# Fitting a helical minibinder to a DUF2378 protein

A surface that mixes oily side chains with charged ones sets a binder two tasks: to cover the nonpolar groups closely, and to leave the nearby charges with water or a suitable partner. This site on a bacterial DUF2378 family protein posed that problem, with phenylalanine, leucine, valine and proline lying among lysines and glutamates.

The target sequence, possibly one domain of the protein: MVELRGKFIFLTCSLMGLYKTKQEEADQIIKEKTGKGFKELDPEGWYDLEIYRAVVEKYREASISKDRAYTTLGQKIYPTIHATVGLPKHLLENPLEFLKFEAEGYKENVRGDGIIPRKFLKTVEGEVIIQAINPDIIDKTVEGVFMGIMDLCQVKNYKIEKLEDSTYRITWSK

The starting binder, with 74 residues in two helices: SEKKKRAAIFQNIAPAFKLLMKLARINSKIEKLKASGGDDSDDDIKKLKKEAKRVLKKMKRTKKKFEKKLKKLD

Folding the sequences together gives this model.
């Protein structure tokens, strides 16, 4: 069994606010599975990843571009966290530090059988190679997560290239 | 150290989300009352708006305390 923290379920539902019907459908799934609406979840609580999958599929159904929905969702995660808490300058000014923060966040926010920590294979100025082995639904969003991080860092001409074995090359210029 | 800064950030995210979710619940209650015919002069809506304002104020104070905590780790 794989679980993730409730704040990501809440966040995904909140991002459907303009698509009230789909948000209500997702909220009903959450109620059936947990006994609580998405606004009543414990943001630090542990919830079955299959609940998150079902909610993400409602987000995709609400999306104009179905093909990009998973990437778009991932891309909104860290900007939404930043808007909520005010992430510090040392992350926003340093993509490597922010990617390290994501790696620790993955370990803090996802648990269960077969969870493999991020692994940094290369870390040089302007280039990171990171192995990010994820459960299926999280894997669909992870490229977007890296894009959202790079967007927040306001770096020029960043590129994210998926390599073999769940590995990503992330490059940027100042 | 950078590890210490990252740990401090994680410790601040959870209470910030708890406050945000409390605000969302208050706003949902206001929406339900307005859907039932209430308006901004309704005493229950006024109380909920005052509570929402207090939550927003606490979120701002929490952000300021967090910023100060991180500067001490520099």
């Amino acid at each position: 069994m794989v679980e993730l923290r409730g704040k990501f379920i809440f966040l995904t539902c909140s991002l459907m606010g303009l698509y009230k019907t789909k948000q209500e459908e997702a909220d009903q799934i959450i109620k059936e599975k947990t006994g609580k609406g998405f606004k009543e979840l414990d943001p630090e609580g542990w919830y079955d990843l299959e609940i998150y999958r079902a909610v993400v599929e409602k987000y995709r159904e609400a999306s104009i571009s179905k093909d990009r929905a998973y990437t778009t969702l991932g891309q909104k995660i860290y900007p939404t966290i930043h808007a909520t808490v005010g992430l510090p300058k040392h992350l926003l000014e340093n993509p490597l530090e922010f990617l390290k923060f994501e790696a620790e966040g993955y370990k803090e926010n996802v648990r269960g059988d077969g969870i493999i920590p991020r692994k940094f294979l290369k870390t040089v100025e302007g280039e990171v190679i990171i192995q990010a082995i994820n459960p299926d639904i999280i894997d669909k969003t992870v490229e977007g997560v890296f894009m959202g991080i790079m967007d927040l860092c306001q770096v020029k001409n960043y590129k994210i290239e998926k390599l073999e074995d769940s590995t990503y090359r992330i490059t940027w210029s100042k | 150290s950078e590890k210490k800064k990252r740990a401090a950030i994680f410790q601040n995210i959870a209470p910030a989300f708890k406050l945000l979710m409390k605000l969302a619940r208050i706003n949902s209650k206001i929406e339900k009352l307005k859907a039932s015919g209430g308006d901004d002069s309704d005493d229950d809506i006024k109380k909920l708006k005052k509570e929402a304002k207090r939550v927003l104020k606490k979120m701002k104070r929490t952000k300021k305390k967090f910023e100060k905590k991180l500067k001490k780790l520099d």

All structures and binding effects described here were computed, and only experiments could confirm them. Each variant carried one edit and was compared with the parent, the best design up to that point.

## 1. I9T

I9T, in the binder's first helix, was predicted to bind more tightly. Ile9 had rested against the target's Pro88, Leu91 and Phe101. Thr9 still met Pro88 and Phe101 but no longer reached Leu91. Elsewhere, binder Phe66 gained contact with Pro88, while binder Phe10 lost contact with target Glu108.

Threonine keeps the branched shape of isoleucine but is smaller and more polar. It may have let the helices settle differently, although the contacts did not clearly explain the gain. This variant became the parent.

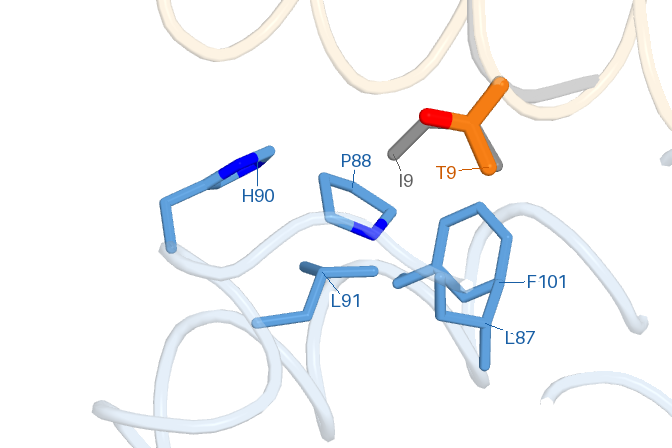
I9T beside target Pro88, Leu91 and Phe101, with the old side chain gray, the new one orange and target residues blue. Only one of the repeated predictions is pictured each time, with dashes for its possible hydrogen bonds; the text counts only contacts that most of the models share.

## 2. A14G

The next edit, A14G, was expected to enhance affinity. The methyl group of Ala14, in the first helix, had lain against target Glu44, whereas Gly14 only grazed Pro43 and Glu44. Binder Ala16 gained contact with target Thr84, and binder Lys63 formed a hydrogen bond to the backbone of target Ala83.

Glycine usually costs a helix some stability, but removing the methyl may have eased the approach to this target loop. G14 joined the threonine at position 9 in the parent.

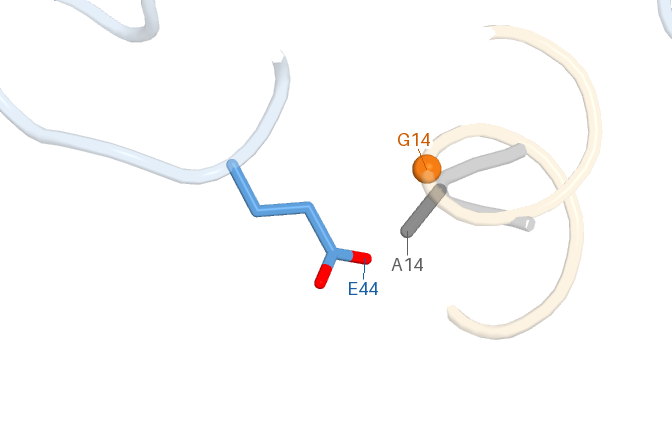
A14G next to target Glu44.

## 3. K63M

With K63M, in the second helix, the binder was predicted to bind worse. Lys63 had hydrogen-bonded to the backbone of target Ala83 and leaned on Thr84 and Val85. Met63 merely brushed Val85 and Gly86, and binder Ala16 and Phe17 both lost contact with Thr84.

Methionine has much of lysine's reach but no amino group to offer a backbone carbonyl, which plausibly accounted for part of the loss. Lys63 was retained.

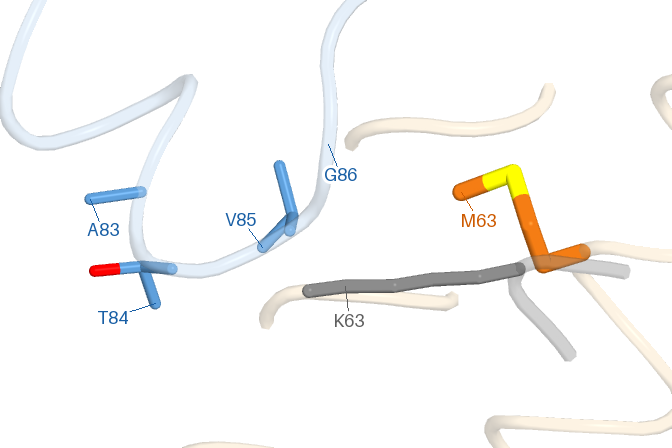
K63M near target Ala83, Thr84, Val85 and Gly86.

## 4. R25E

R25E was predicted to be very harmful. From the first helix, Arg25 had donated a hydrogen bond to the backbone of target Lys39 and lain along Lys39 and Glu40. Glu25 lost these contacts and put a negative charge near Glu40. The bond between binder Lys63 and target Ala83 also disappeared.

A carboxylate cannot donate a hydrogen bond to a carbonyl, and it repels a neighboring glutamate, so both effects probably contributed. The edit was discarded.

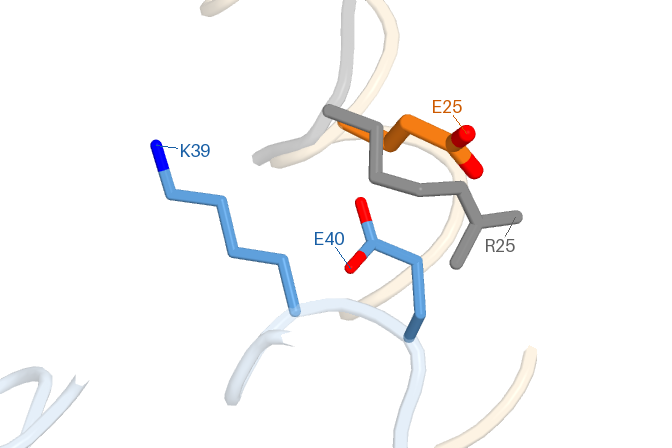
R25E facing target Lys39 and Glu40.

## 5. F17K

The F17K variant was predicted to bind far more weakly. Phe17, midway along the first helix, had nestled among the target's Lys7, Phe10, Pro43, Ile81 and Thr84. With lysine there, the binder could not be placed reliably, so its new contacts were unknown.

The likely trouble was putting a charge into a largely nonpolar pocket, next to the target's own Lys7, while also removing the ring that filled it. The parent kept Phe17.

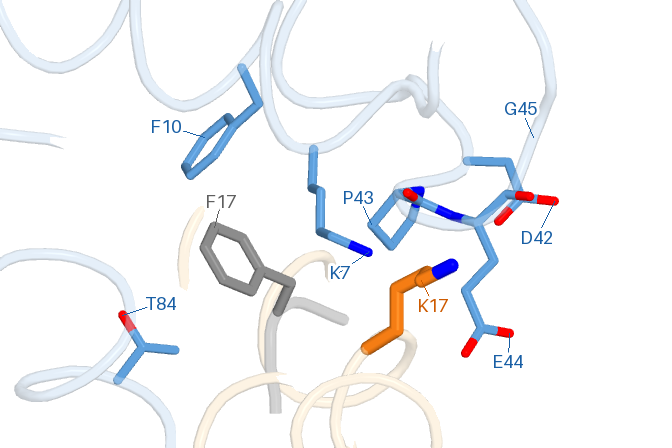
F17K laid onto the parent's pose, near target Lys7, Phe10, Pro43 and Thr84.

## 6. K63V

K63V was expected to reduce affinity sharply. Val63 made only glancing contact with target Val85, giving up lysine's bond to Ala83 and its contact with Thr84. Binder Ile13 also shifted away from target Ile81 and Val85 and toward Phe101.

Like methionine, valine cannot hydrogen-bond through its side chain. It is also shorter and less suited to a helix, which may explain why it fared poorly enough to count as a large loss. Lysine again stayed.

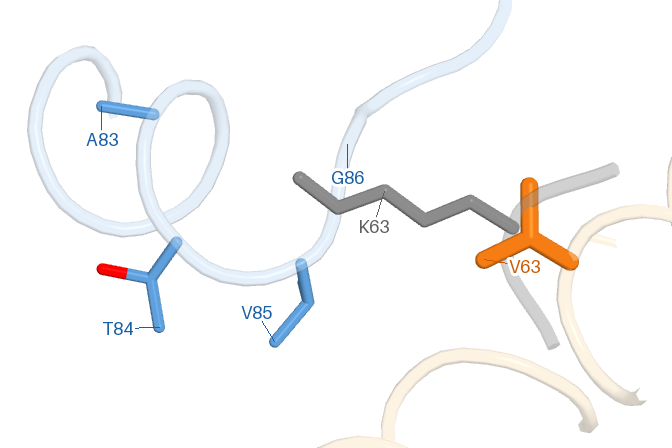
K63V alongside target Ala83, Thr84 and Val85.

## 7. F66V

F66V was predicted to be harmless, with no clear benefit either. Phe66 had reached from the second helix to target Val85 and Pro88, while Val66 made no lasting contact with the target.

Losing an aromatic contact at so little cost suggested that this ring was peripheral to binding. A side chain can touch the target without contributing much. The parent was left as it was.

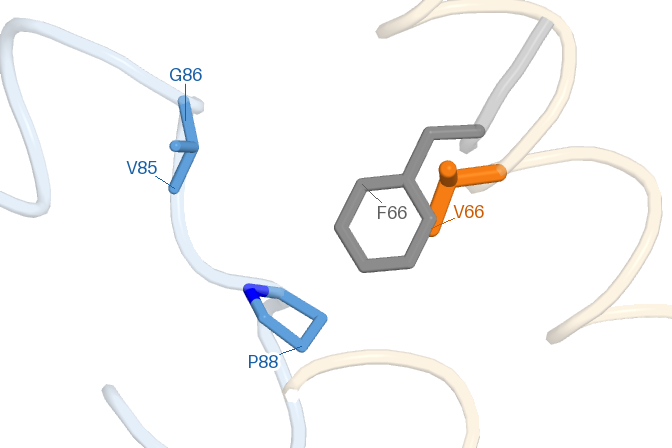
F66V near target Val85, Gly86 and Pro88.

## 8. F17M

Binding was predicted to be weaker with F17M. Met17 preserved the ring's contacts with target Lys7, Phe10, Pro43 and Thr84, and reached Leu11, but it lost Ile81. Binder Ile13 also lost contact with Ile81 and Val85.

The penalty was milder than with lysine, as would be expected if the pocket preferred an uncharged occupant. Even so, a flexible chain probably filled it less well than a flat, rigid ring. The edit was not carried forward.

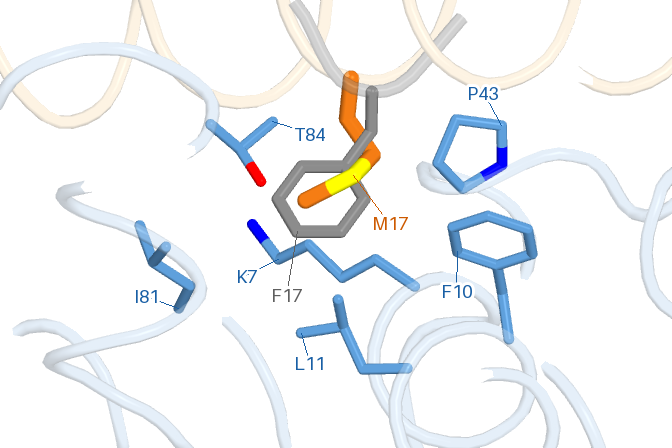
F17M among target Lys7, Phe10, Leu11, Pro43, Ile81 and Thr84.

## 9. K5E

K5E, near the start of the first helix, was predicted to leave binding about the same. Lys5 had lain against target His90, and Glu5 kept that contact while adding a hydrogen bond to it. However, binder Arg6 lost its salt bridge to target Glu104, and binder Phe66 parted from Pro88.

The gain and losses may have canceled, or an exposed hydrogen bond may simply have been worth little in competition with water. Lys5 remained.

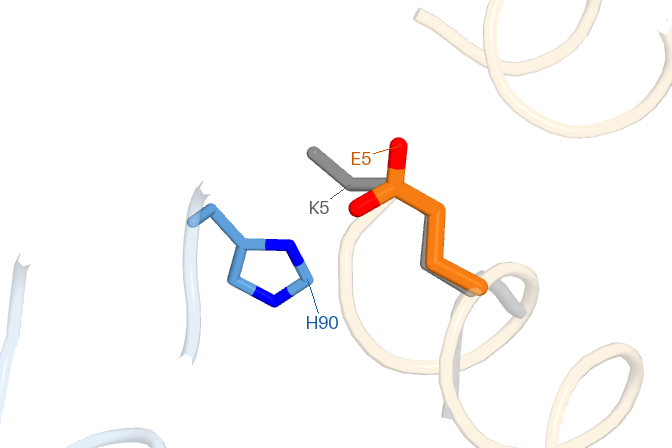
K5E beside target His90.

## 10. R25H

The R25H variant was predicted to bind much worse. His25 still touched target Glu40 but lost both the backbone hydrogen bond and the close contact that arginine had made with Lys39. Binder Lys63 lost its hold on target Ala83 and Val85 as well.

Histidine is mostly neutral, so repulsion could not be the whole story at this position. Together with the glutamate result, this pointed to a need for arginine's long, positive, hydrogen-bond-donating side chain. Arg25 was kept.

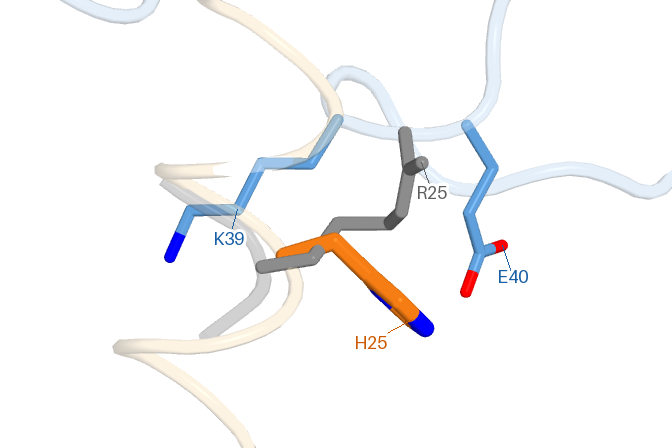
R25H next to target Lys39 and Glu40.

## 11. M21F

A large drop in affinity was expected from M21F. Met21, in the first helix, had fitted among target Phe10, Lys39, Leu41 and Pro43. Phe21 exchanged the contact with Lys39 for one with Lys7, and binder Phe17 lost contact with target Phe10.

The rigid ring may have crowded a space that methionine could bend into, disturbing its neighbor one helical turn away. The parent retained Met21.

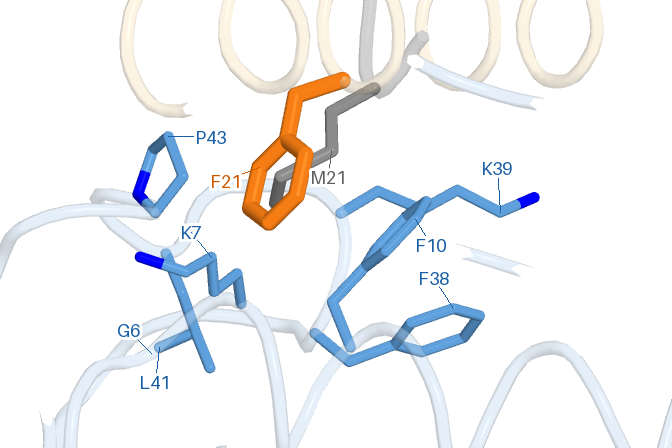
M21F among target Lys7, Phe10, Lys39, Leu41 and Pro43.

## 12. N12Y

N12Y was predicted to be helpful. Asn12, in the first helix, had scarcely reached target Val85. Tyr12 lay against that residue and hydrogen-bonded to its backbone. Binder Phe17 gained contact with target Leu11, Ile13 traded Ile81 and Val85 for Phe101, and Ala16 lost Thr84.

Tyrosine pairs a nonpolar ring with a hydroxyl, which probably suited a spot offering both an oily side chain and an accessible backbone. The Ile13 and Ala16 shifts had also appeared in weaker variants, so they were poor guides to outcome. This variant became the parent.

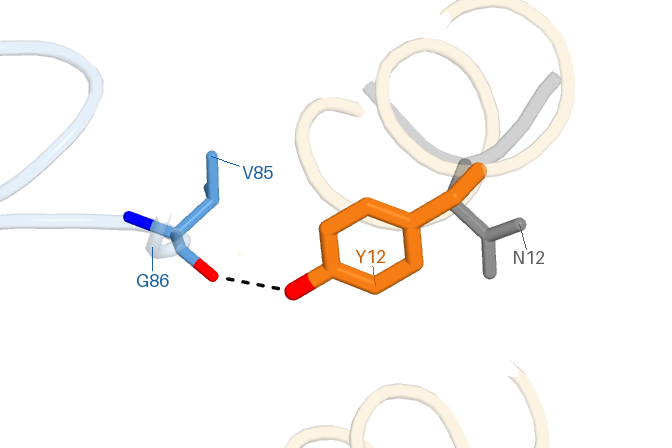
N12Y beside target Val85 and Gly86.

## 13. I45V

I45V was predicted to be neutral. Neither isoleucine nor valine at this second-helix position made steady contact with the target, and the rest of the interface was unchanged. Trimming a single carbon away from the site apparently mattered little, and Ile45 stayed.

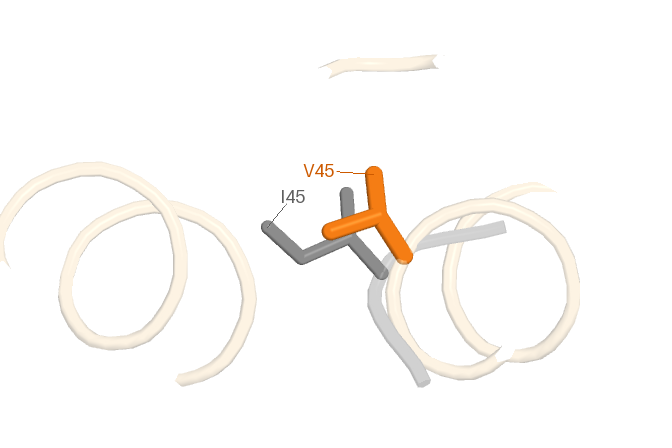
I45V, with no target residue close enough to be drawn.

## 14. F17Y

With F17Y, the binder was predicted to bind about as well as the parent. Tyr17 kept the contacts that Phe17 now made with target Lys7, Phe10, Pro43, Ile81 and Val85, but not Leu11. Binder Lys18 gained a salt bridge to target Glu44.

Set beside lysine and methionine, tyrosine supported the inference that an aromatic ring was what this pocket favored. The hydroxyl brought no evident advantage, so Phe17 remained.

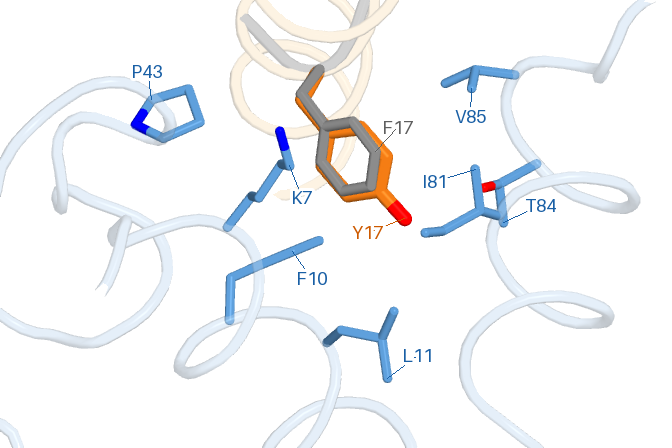
F17Y among target Lys7, Phe10, Leu11, Pro43, Ile81 and Val85.

## 15. A24W

A24W was expected to reduce affinity. Ala24, in the first helix, had sat against target Phe10 and Lys39. Trp24 kept both and extended to Ser14. Binder Lys18 paired with target Glu44 and Ile13 reached Leu87, but Ile13 lost Lys7 and Leu20 lost Val85.

The bulky indole may have nudged the helix out of its preferred seat, outweighing the added contacts. The edit was dropped.

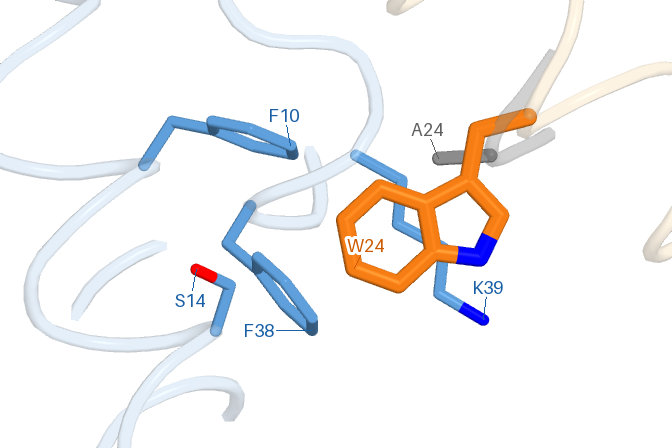
A24W near target Phe10, Ser14 and Lys39.

## 16. L33A

No appreciable change in binding was predicted for L33A. This position, farther along the first helix, had no stable contact with the target as either leucine or alanine. The salt bridge between binder Lys18 and target Glu44 appeared again, without evident benefit. The parent kept Leu33.

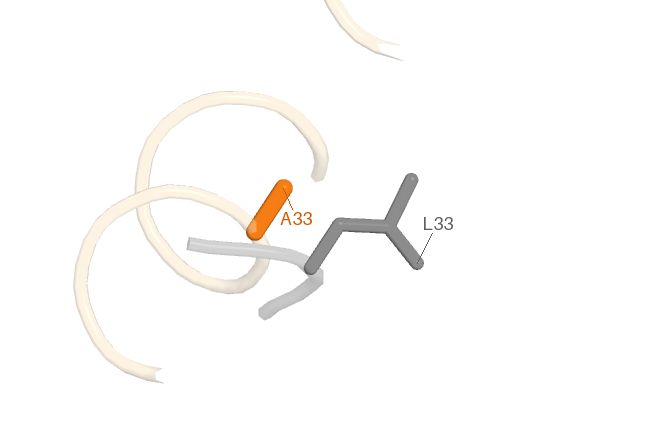
L33A, with no target residue near enough to be shown.

## The resulting design

The best design combined I9T, A14G and N12Y. It was predicted to bind far better than the starting binder, with a confidently modelled interface.

Its sequence: SEKKKRAATFQYIGPAFKLLMKLARINSKIEKLKASGGDDSDDDIKKLKKEAKRVLKKMKRTKKKFEKKLKKLD

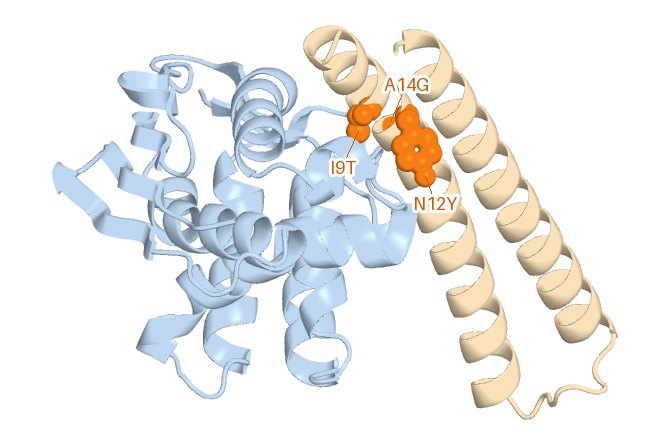
The whole final complex, with the target pale blue, the binder pale orange and the side chains that differ from the start as orange spheres.

## What this target wants from a binder

The predictions favored an interface carried mainly by the first helix. Its core called for an aromatic ring at binder position 17, against target Lys7, Phe10, Pro43 and Ile81, with flexible methionine at 21 and small alanine at 24. Arginine was preferred at 25, where it reached the target's Lys39 backbone beside Glu40. Smaller residues did better at 9 (threonine) and 14 (glycine), while tyrosine at 12 engaged both the side chain and backbone of target Val85.

Lysine at 63 outperformed both nonpolar replacements, although its contacts did not persist in the final model. Binder Arg6, paired with target Glu97 and Glu104, and binder Phe10, against target Phe101, also lined the interface but were never varied. Positions 5, 33, 45 and 66 tolerated the edits tried.

The predictions argued against lysine or methionine at 17, bulky rings at 21 and 24, a shorter acidic or neutral residue at 25, and methionine or valine at 63.